User: The target is an M67 family metallopeptidase from unclassified Sphingomonas.

Target sequence: MNPVFSSDLLLDLLRRADGRRHEICGILRGIGPEVVRADPAANVAPDPARHFEIDPGALLAAWRDTRRPDAPGIAGWYHSHPSGDPDPSPTDAARADPDGRLWLIMGGGVARVWRAVPAGLRHGRFDPVRFLVRANRVDIWCEAVQMDDTGTLTSIGQREVRR

Starting minibinder: MSLKEKFNKEFKEKIKGKAASAIGYIGYEILEELKKEFSAEELIEIYKEFKEKAEKFLKENGYSGSLRNSEAFFEQFKEDVLKN

Backbone model:
């Protein structure tokens, strides 16, 4: 039920978003509960500083790739808010399918994870998701992660989870 | 078997156990695979019929993300089948 990310993947995502004036976005790819990859996609929104829209070509390519038997599935999406707010906006909610997919949202060096559902707590669409960060054979239960000025990942709301 | 009959048969099978957000790409996938048997005009006509029905369902059920992608998928499909 709870998604799993490696610390390296989360750092990579936060680095992609760091200092960007436009929303960056892409596709989260997963096997079981683990998000194993984050495929970057062009943001084709008319106003990319304030909105995102995943390039339809990238979306179709990801769907095609899932036809391979061992390919990771489409676990969800990620995008960034140059404003610094890692929470979903009303626009995010208006544009999200209520399909149970993950939305990883970054702002101000912080990443949070949400699940798009029919009657979610935030804006009627998004429930916050606790996730596990896999680090050196220890899984750490997190509500968010943060990259500091040195590029070091820290966990927010953490509890160590017994393996 | 007609194009429409082949499409409907494949769609029923491929949609089993899938979330409604998959509807658009499943339709795209089936028609893409039928390029070897049918003309671009036939495929575009069936895609257009499918798209209209899919959009109605997606709108009625709140699938705003999939709905927004629907026109772009159709444009991409037309380009793919009209490419010599």
């Amino acid at each position: 039920m709870n998604p799993v990310f490696s610390s390296d993947l989360l750092l990579d995502l936060l680095r992609r978003a760091d200092g960007r004036r436009h929303e960056i976005c892409g596709i989260l790819r997963g096997i079981g509960p683990e998000v194993v990859r984050a495929d970057p996609a062009a943001n084709v929104a008319p106003d990319p500083a304030r909105h995102f829209e995943i390039d339809p070509g990238a979306l179709l390519a990801a769907w095609r790739d899932t036809r391979r038997p061992d390919a990771p599935g489409i676990a969800g999406w990620y995008h960034s808010h140059p404003s610094g707010d890692p929470d979903p906006s009303p626009t995010d909610a208006a544009r999200a399918d209520p399909d149970g997919r993950l939305w990883l949202i970054m702002g101000g060096g912080v990443a949070r994870v949400w699940r798009a559902v029919p009657a979610g707590l935030r804006h009627g669409r998004f429930d916050p998701v606790r996730f596990l960060v896999r680090a050196n054979r220890v899984d750490i239960w997190c509500e968010a992660v943060q990259m500091d000025d040195t590029g070091t990942l820290t966990s927010i709301g953490q509890r160590e989870v017994r393996r | 078997m007609s194009l429409k009959e082949k499409f409907n048969k494949e769609f029923k099978e491929k949609i089993k156990g899938k979330a409604a957000s998959a509807i658009g790409y499943i339709g795209y996938e089936i028609l893409e695979e039928l390029k070897k048997e049918f003309s671009a005009e036939e495929l575009i006509e069936i895609y257009k019929e499918f798209k209209e029905k899919a959009e109605k369902f997606l709108k009625e059920n709140g699938y705003s993300g999939s709905l927004r992608n629907s026109e772009a998928f159709f444009e991409q499909f037309k380009e793919d089948v009209l490419k010599n």

All structures and effects here are computed predictions, with no binding measured.

Round 1 combines p.Tyr25Arg and p.Asp80Leu in the binder. Tyr25 rests on target Trp63, and Asp80 forms a salt bridge with target Arg64. Tell me whether the variant gains or loses affinity.

Expert: It loses a great deal of predicted affinity, and no reliable bound arrangement emerges. Losing the aromatic contact, the charge pair or both could be responsible. The starting design remains the incumbent.

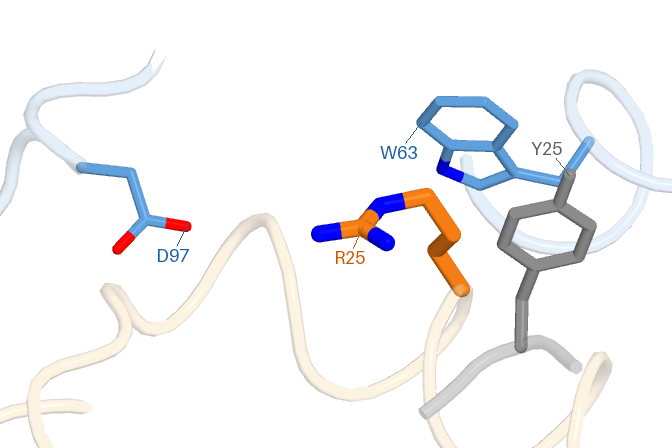
Binder p.Tyr25Arg near target Trp63 and Asp97, with the old side chain gray, the new one orange and target residues blue. Here and below, any dashes link polar atoms that lie close in one sampled model; a bond that most other predictions lack is treated as absent in the text.

User: Round 2 pairs p.Tyr63Lys with p.Phe73Ile. Binder loop residue Tyr63 lies against target Asp97 and Pro98, while Phe73, in binder helix 4, meets target Pro56, Leu59 and Leu60. Would these mutations disrupt binding?

Expert: Yes, modelled binding is severely disrupted, leaving the binder's placement uncertain. Both patches may prefer a broad ring, but the two effects cannot be separated.

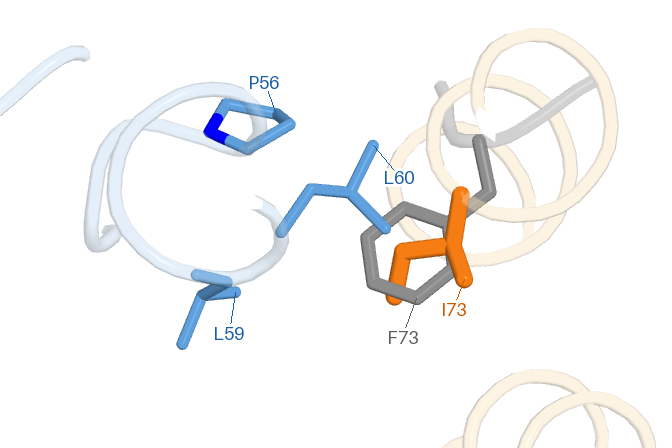
Binder p.Phe73Ile with target Pro56, Leu59 and Leu60.

User: Round 3 tries p.Glu32Arg and p.Tyr63Phe. Glu32, in binder helix 2, bridges to target Arg64 and Arg67, and binder Tyr63 contacts target Asp97 and Pro98. Does association become less stable?

Expert: Yes, it is predicted to be far less stable, with no dependable pose. The target arginines could repel the new one, though the missing tyrosine hydroxyl may also matter.

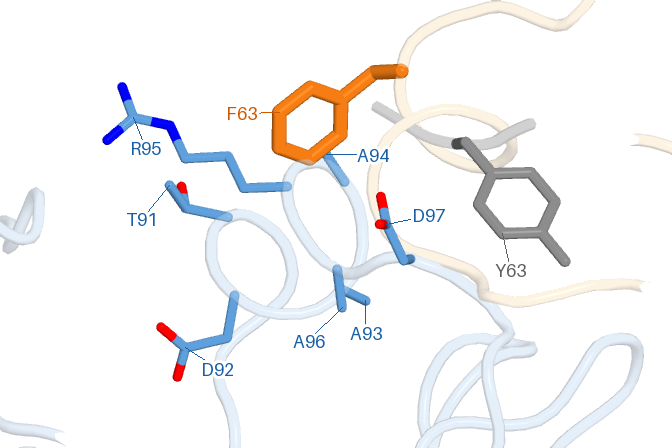
Binder p.Tyr63Phe overlaid on the earlier pose, beside target Thr91 through Asp97.

User: Round 4 is p.Glu29Asp alone. Binder Glu29 lies along target Arg67 and pairs with its charge. Is binding preserved?

Expert: No, predicted binding is sharply reduced, and the new contacts are uncertain. Aspartate keeps the charge but is one carbon shorter, which may matter in this particular background.

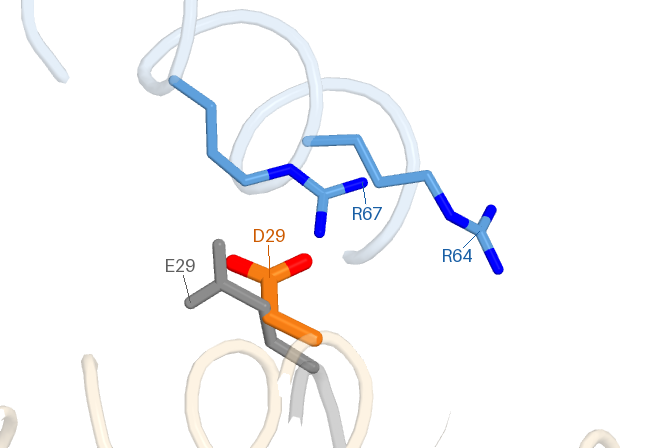
Binder p.Glu29Asp overlaid on the earlier pose, with target Arg64 and Arg67.

User: Round 5 brings p.Glu29Met and p.Phe73Val, changing the binder's contacts with target Arg67 and with target Pro56, Leu59 and Leu60, respectively. Is this predicted to strengthen or weaken binding?

Expert: It is predicted to weaken it greatly, with no convincing docked position. Methionine cannot form a salt bridge and valine fills less space than phenylalanine, so either could contribute.

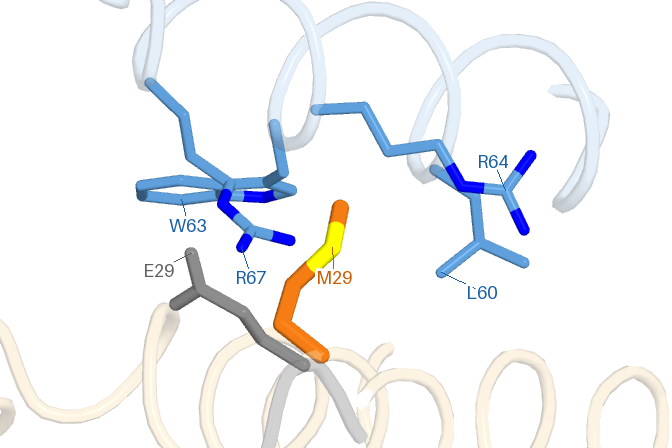
Binder p.Glu29Met with target Leu60, Trp63, Arg64 and Arg67.

User: For round 6, assume p.Arg68His is introduced. Binder Arg68 leans on target Arg95 despite their like charges, and hydrogen-bonds to its backbone. Is binding predicted to drop?

Expert: Yes, it is predicted to drop steeply, and the complex is poorly defined. Histidine probably lacks the reach to supply both the packing and the hydrogen bond.

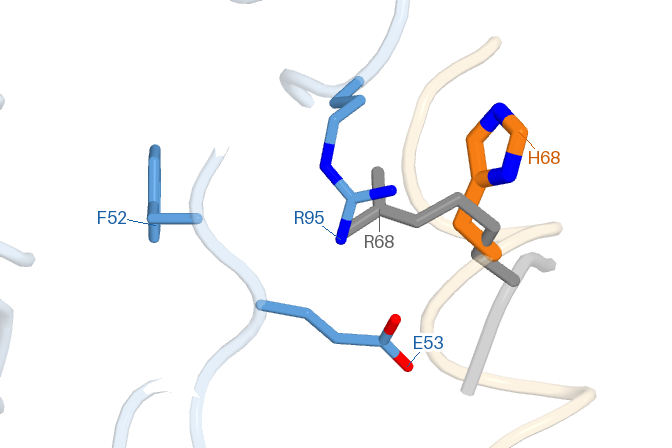
Binder p.Arg68His with target Phe52, Glu53 and Arg95.

User: Round 7 combines p.Ala72Ile and p.Asp80Glu in binder helix 4. Ala72 touches target Pro56, and Asp80 pairs with target Arg64. Does the variant gain or lose affinity?

Expert: Computed affinity falls heavily, without a trustworthy pose. Isoleucine may crowd the proline, or the longer acid may sit poorly against the arginine.

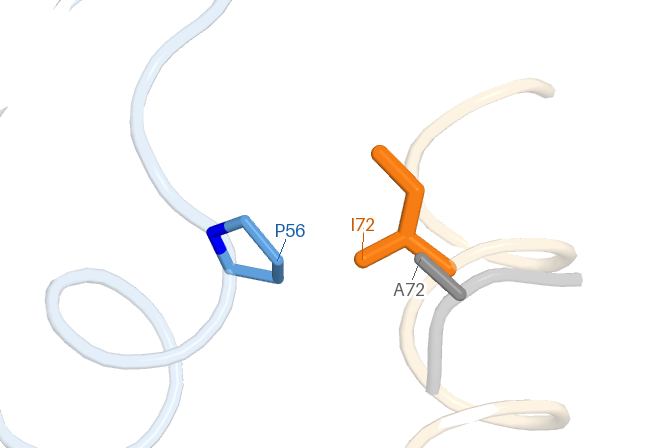
Binder p.Ala72Ile beside target Pro56.

User: Round 8 puts p.Gly62His and p.Tyr63Lys in the binder loop. Gly62 grazes target Ala96, Pro98 and Arg125, while Tyr63 covers target Asp97 and Pro98. Would this disrupt binding?

Expert: Yes, severe disruption is predicted, with no clear placement. The loop may need glycine's flexibility, tyrosine's ring or both.

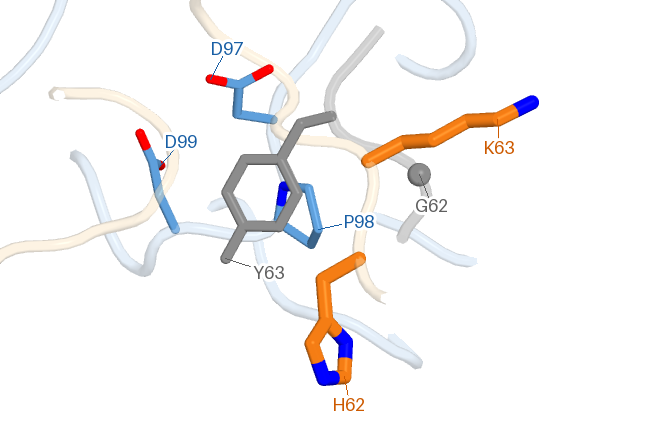
Binder p.Gly62His and p.Tyr63Lys overlaid on the earlier pose, with target Asp97, Pro98 and Asp99.

User: Round 9 is p.Asp80Arg, replacing a binder acid paired with target Arg64. Does it make association less stable?

Expert: Yes, modelled association is much less stable, and its geometry is uncertain. Reversing the charge likely turns attraction into repulsion.

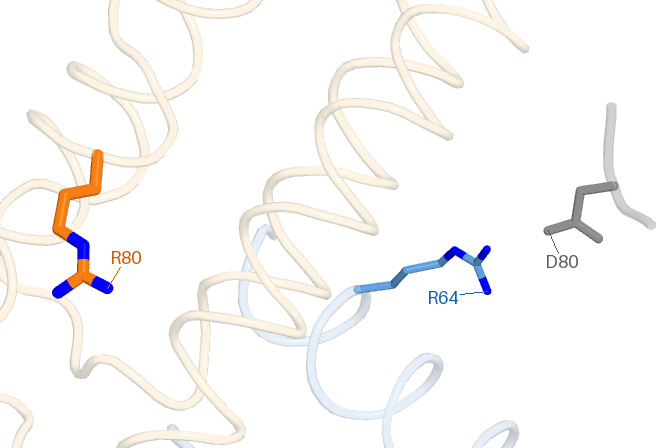
Binder p.Asp80Arg overlaid on the earlier pose, beside target Arg64.

User: Round 10 pairs p.Tyr25Met with p.Phe73Tyr. Binder Tyr25 contacts target Trp63, and binder Phe73 nestles against target Pro56, Leu59 and Leu60. Is binding preserved?

Expert: No, expected binding is greatly reduced, with no reliable contacts to inspect. Removing the ring beside tryptophan or pushing a hydroxyl into a nonpolar patch could each be costly.

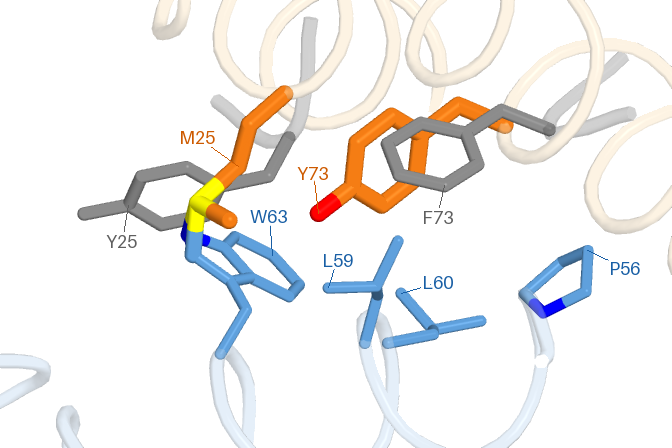
Binder p.Tyr25Met and p.Phe73Tyr with target Pro56, Leu59, Leu60 and Trp63.

User: Round 11 tries p.Glu29Arg, at the salt bridge to target Arg67, and p.Phe73Trp, at that same nonpolar patch. Is binding predicted to strengthen or weaken?

Expert: It is predicted to weaken drastically, and the binder finds no convincing position. Charge repulsion and an oversized ring are both plausible causes. The starting design is still the incumbent.

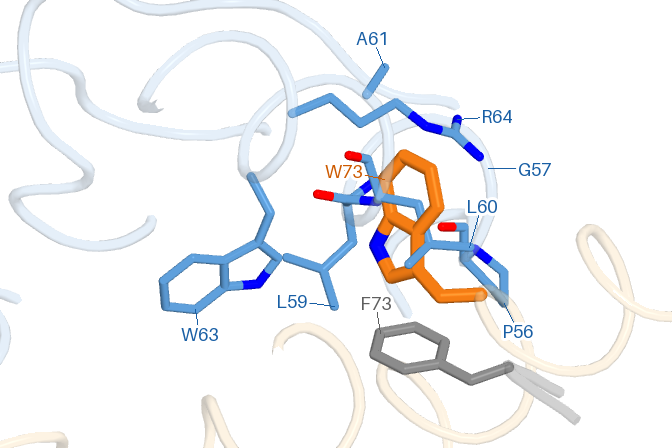
Binder p.Phe73Trp overlaid on the earlier pose, with target residues including Pro56, Leu59, Leu60 and Trp63.

User: For round 12, assume p.Glu29Asp and p.Gly65Gln are introduced. Binder Glu29 pairs with target Arg67, and the backbone of binder Gly65 hydrogen-bonds to target Arg95 and Asp97. Is binding predicted to drop?

Expert: No, it is predicted to rise, and this variant becomes the incumbent. Binder Asp29 keeps the salt bridge and hydrogen-bonds to target Trp63. Binder Gln65 retains the backbone bonds and adds packing against target Trp77 and Asp97. Since p.Glu29Asp alone fares badly, glutamine appears to make the difference in this background, perhaps by adding contact surface and steadying helix 4.

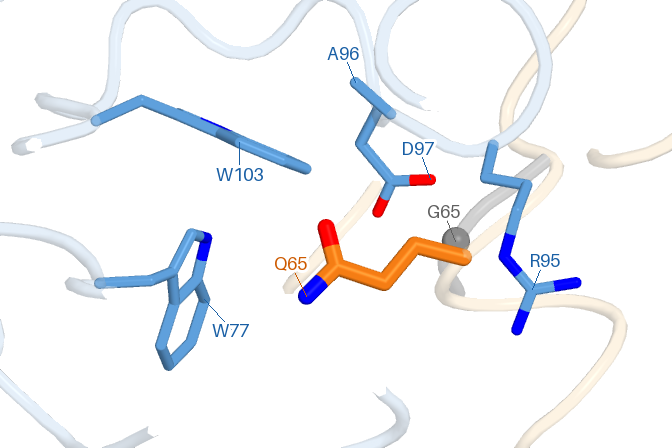
Binder p.Gly65Gln with target Trp77, Arg95, Ala96, Asp97 and Trp103.

User: Round 13 adds p.Ser64Pro. Binder Ser64 touches target Arg95 and hydrogen-bonds to target Ala94 and Asp97. Tell me whether it gains or loses affinity.

Expert: It gains predicted affinity and becomes the incumbent. Binder Pro64 trades those hydrogen bonds for packing across target Ala94, Arg95 and Ala96. Proline often suits the start of a helix, so it may hold helix 4 ready for this surface.

Elsewhere, binder Asp29 and Glu33 gain salt bridges to target Arg64 and Arg67, respectively. Binder Tyr25, Tyr28 and Gln65 lose their respective contacts with target Leu60, Arg64 and Trp77, suggesting those are dispensable.

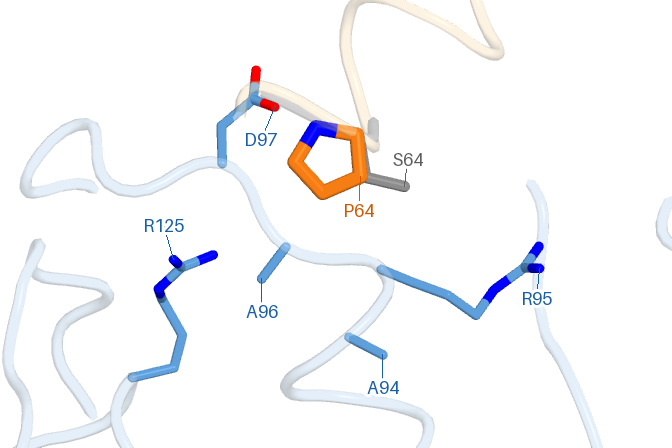
Binder p.Ser64Pro with target Ala94 through Asp97 and Arg125.

User: Round 14 is p.Arg68Ser. In the incumbent, binder Arg68 forms a salt bridge with target Glu53 besides engaging target Arg95. Would the mutation disrupt binding?

Expert: Yes, predicted binding suffers badly. Binder Ser68 makes no lasting target contact, probably because it is too short. Binder Ser21 picks up target Asp97, but binder Ile26, Glu33 and Tyr63 lose their contacts with target Trp63, Arg67 and Asp97, respectively. The arginine stays.

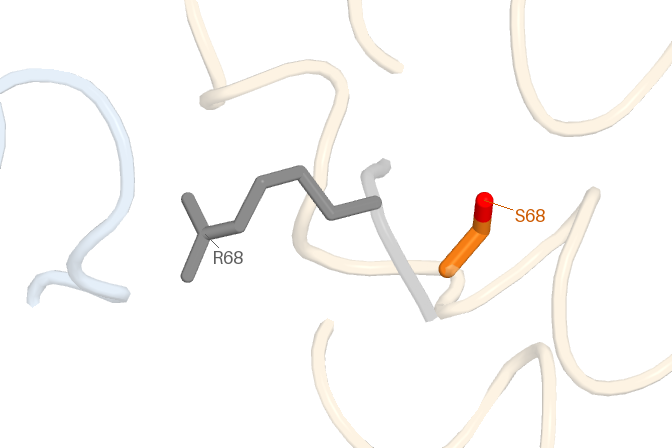
Binder p.Arg68Ser, with the old binder overlaid on the new pose and no target residue near enough to draw.

User: Round 15 combines p.Asp29Glu and p.Gly62Asn. Binder Asp29 bridges target Arg64 and Arg67, while binder Gly62 only brushes target Pro98 and Arg125. Does association become less stable?

Expert: Yes, computed association is far less stable, with no dependable pose, so the incumbent stands. Glutamate is tolerated in the starting design, which casts suspicion on losing glycine, but neither mutation is isolated here.

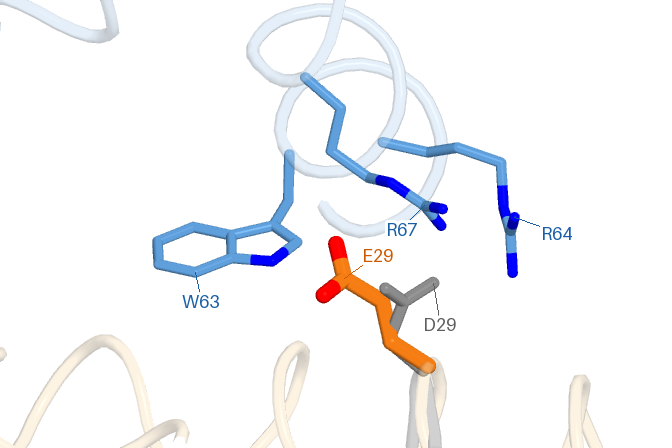
Binder p.Asp29Glu overlaid on the earlier pose, with target Trp63, Arg64 and Arg67.

User: Round 16 is p.Glu32Val. Binder Glu32 now makes only glancing contact with target Arg64. Is binding preserved?

Expert: Yes, predicted binding is essentially preserved, and the incumbent stays. Valine also just skims target Arg64, suggesting this position has become peripheral. Binder Glu33 gains a salt bridge to that arginine, and binder Ser21 gains contact with target Asp97.

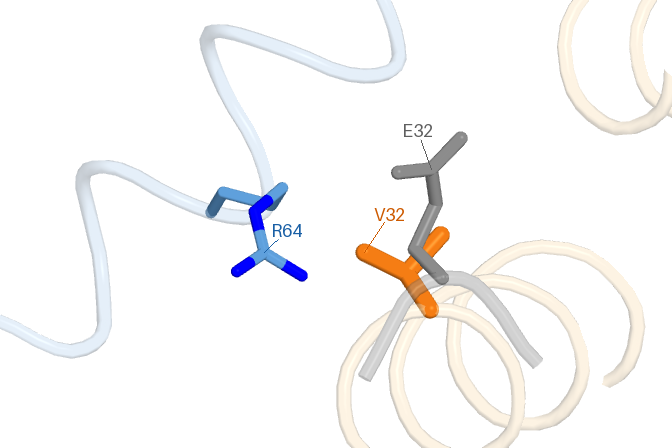
Binder p.Glu32Val beside target Arg64.

User: Which design is best overall?

Expert: The round 13 design, carrying p.Glu29Asp, p.Ser64Pro and p.Gly65Gln, is predicted to bind far better than the start.

Its sequence: MSLKEKFNKEFKEKIKGKAASAIGYIGYDILEELKKEFSAEELIEIYKEFKEKAEKFLKENGYPQSLRNSEAFFEQFKEDVLKN

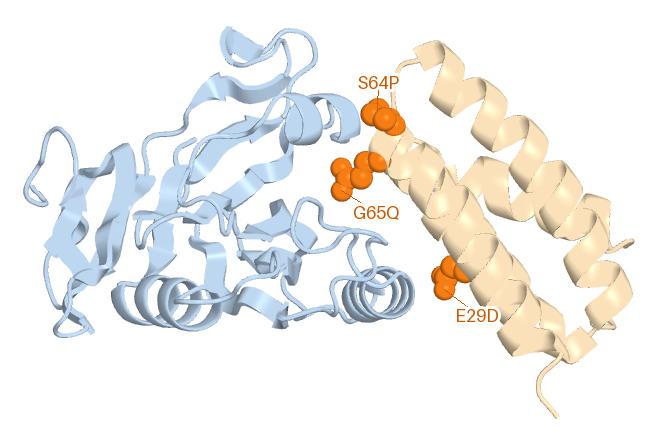
The final complex, with the target pale blue, the binder pale orange and side chains changed from the start as orange spheres.

User: What does this target want from a binder?

Expert: The predictions favor nonpolar cover for target Pro56, Leu59, Leu60 and Trp63. The binder supplies it through aromatic Tyr25, Tyr28 and Phe73, alongside Ile26 and small Ala22 and Ala72. Nearby, target Arg64 and Arg67 suit acids, here binder Asp29 and Glu33, although the aspartate fares well only in designs with binder Gln65.

Along target Ala94 to Pro98, the predictions favor a ring at binder position 63, proline at 64, glutamine at 65 and hydrogen bonds from Ser66 to target Asp97. Binder Ser21 hydrogen-bonds to target Arg101, and the long, positive binder Arg68 reaches target Glu53 and Arg95.

Single mutations argue against shortening binder Arg68 or placing arginine at binder position 80. Paired mutations suggest, less certainly, keeping binder Tyr25, Gly62, Tyr63, Ala72 and Phe73, and avoiding positive charges at binder positions 29 and 32.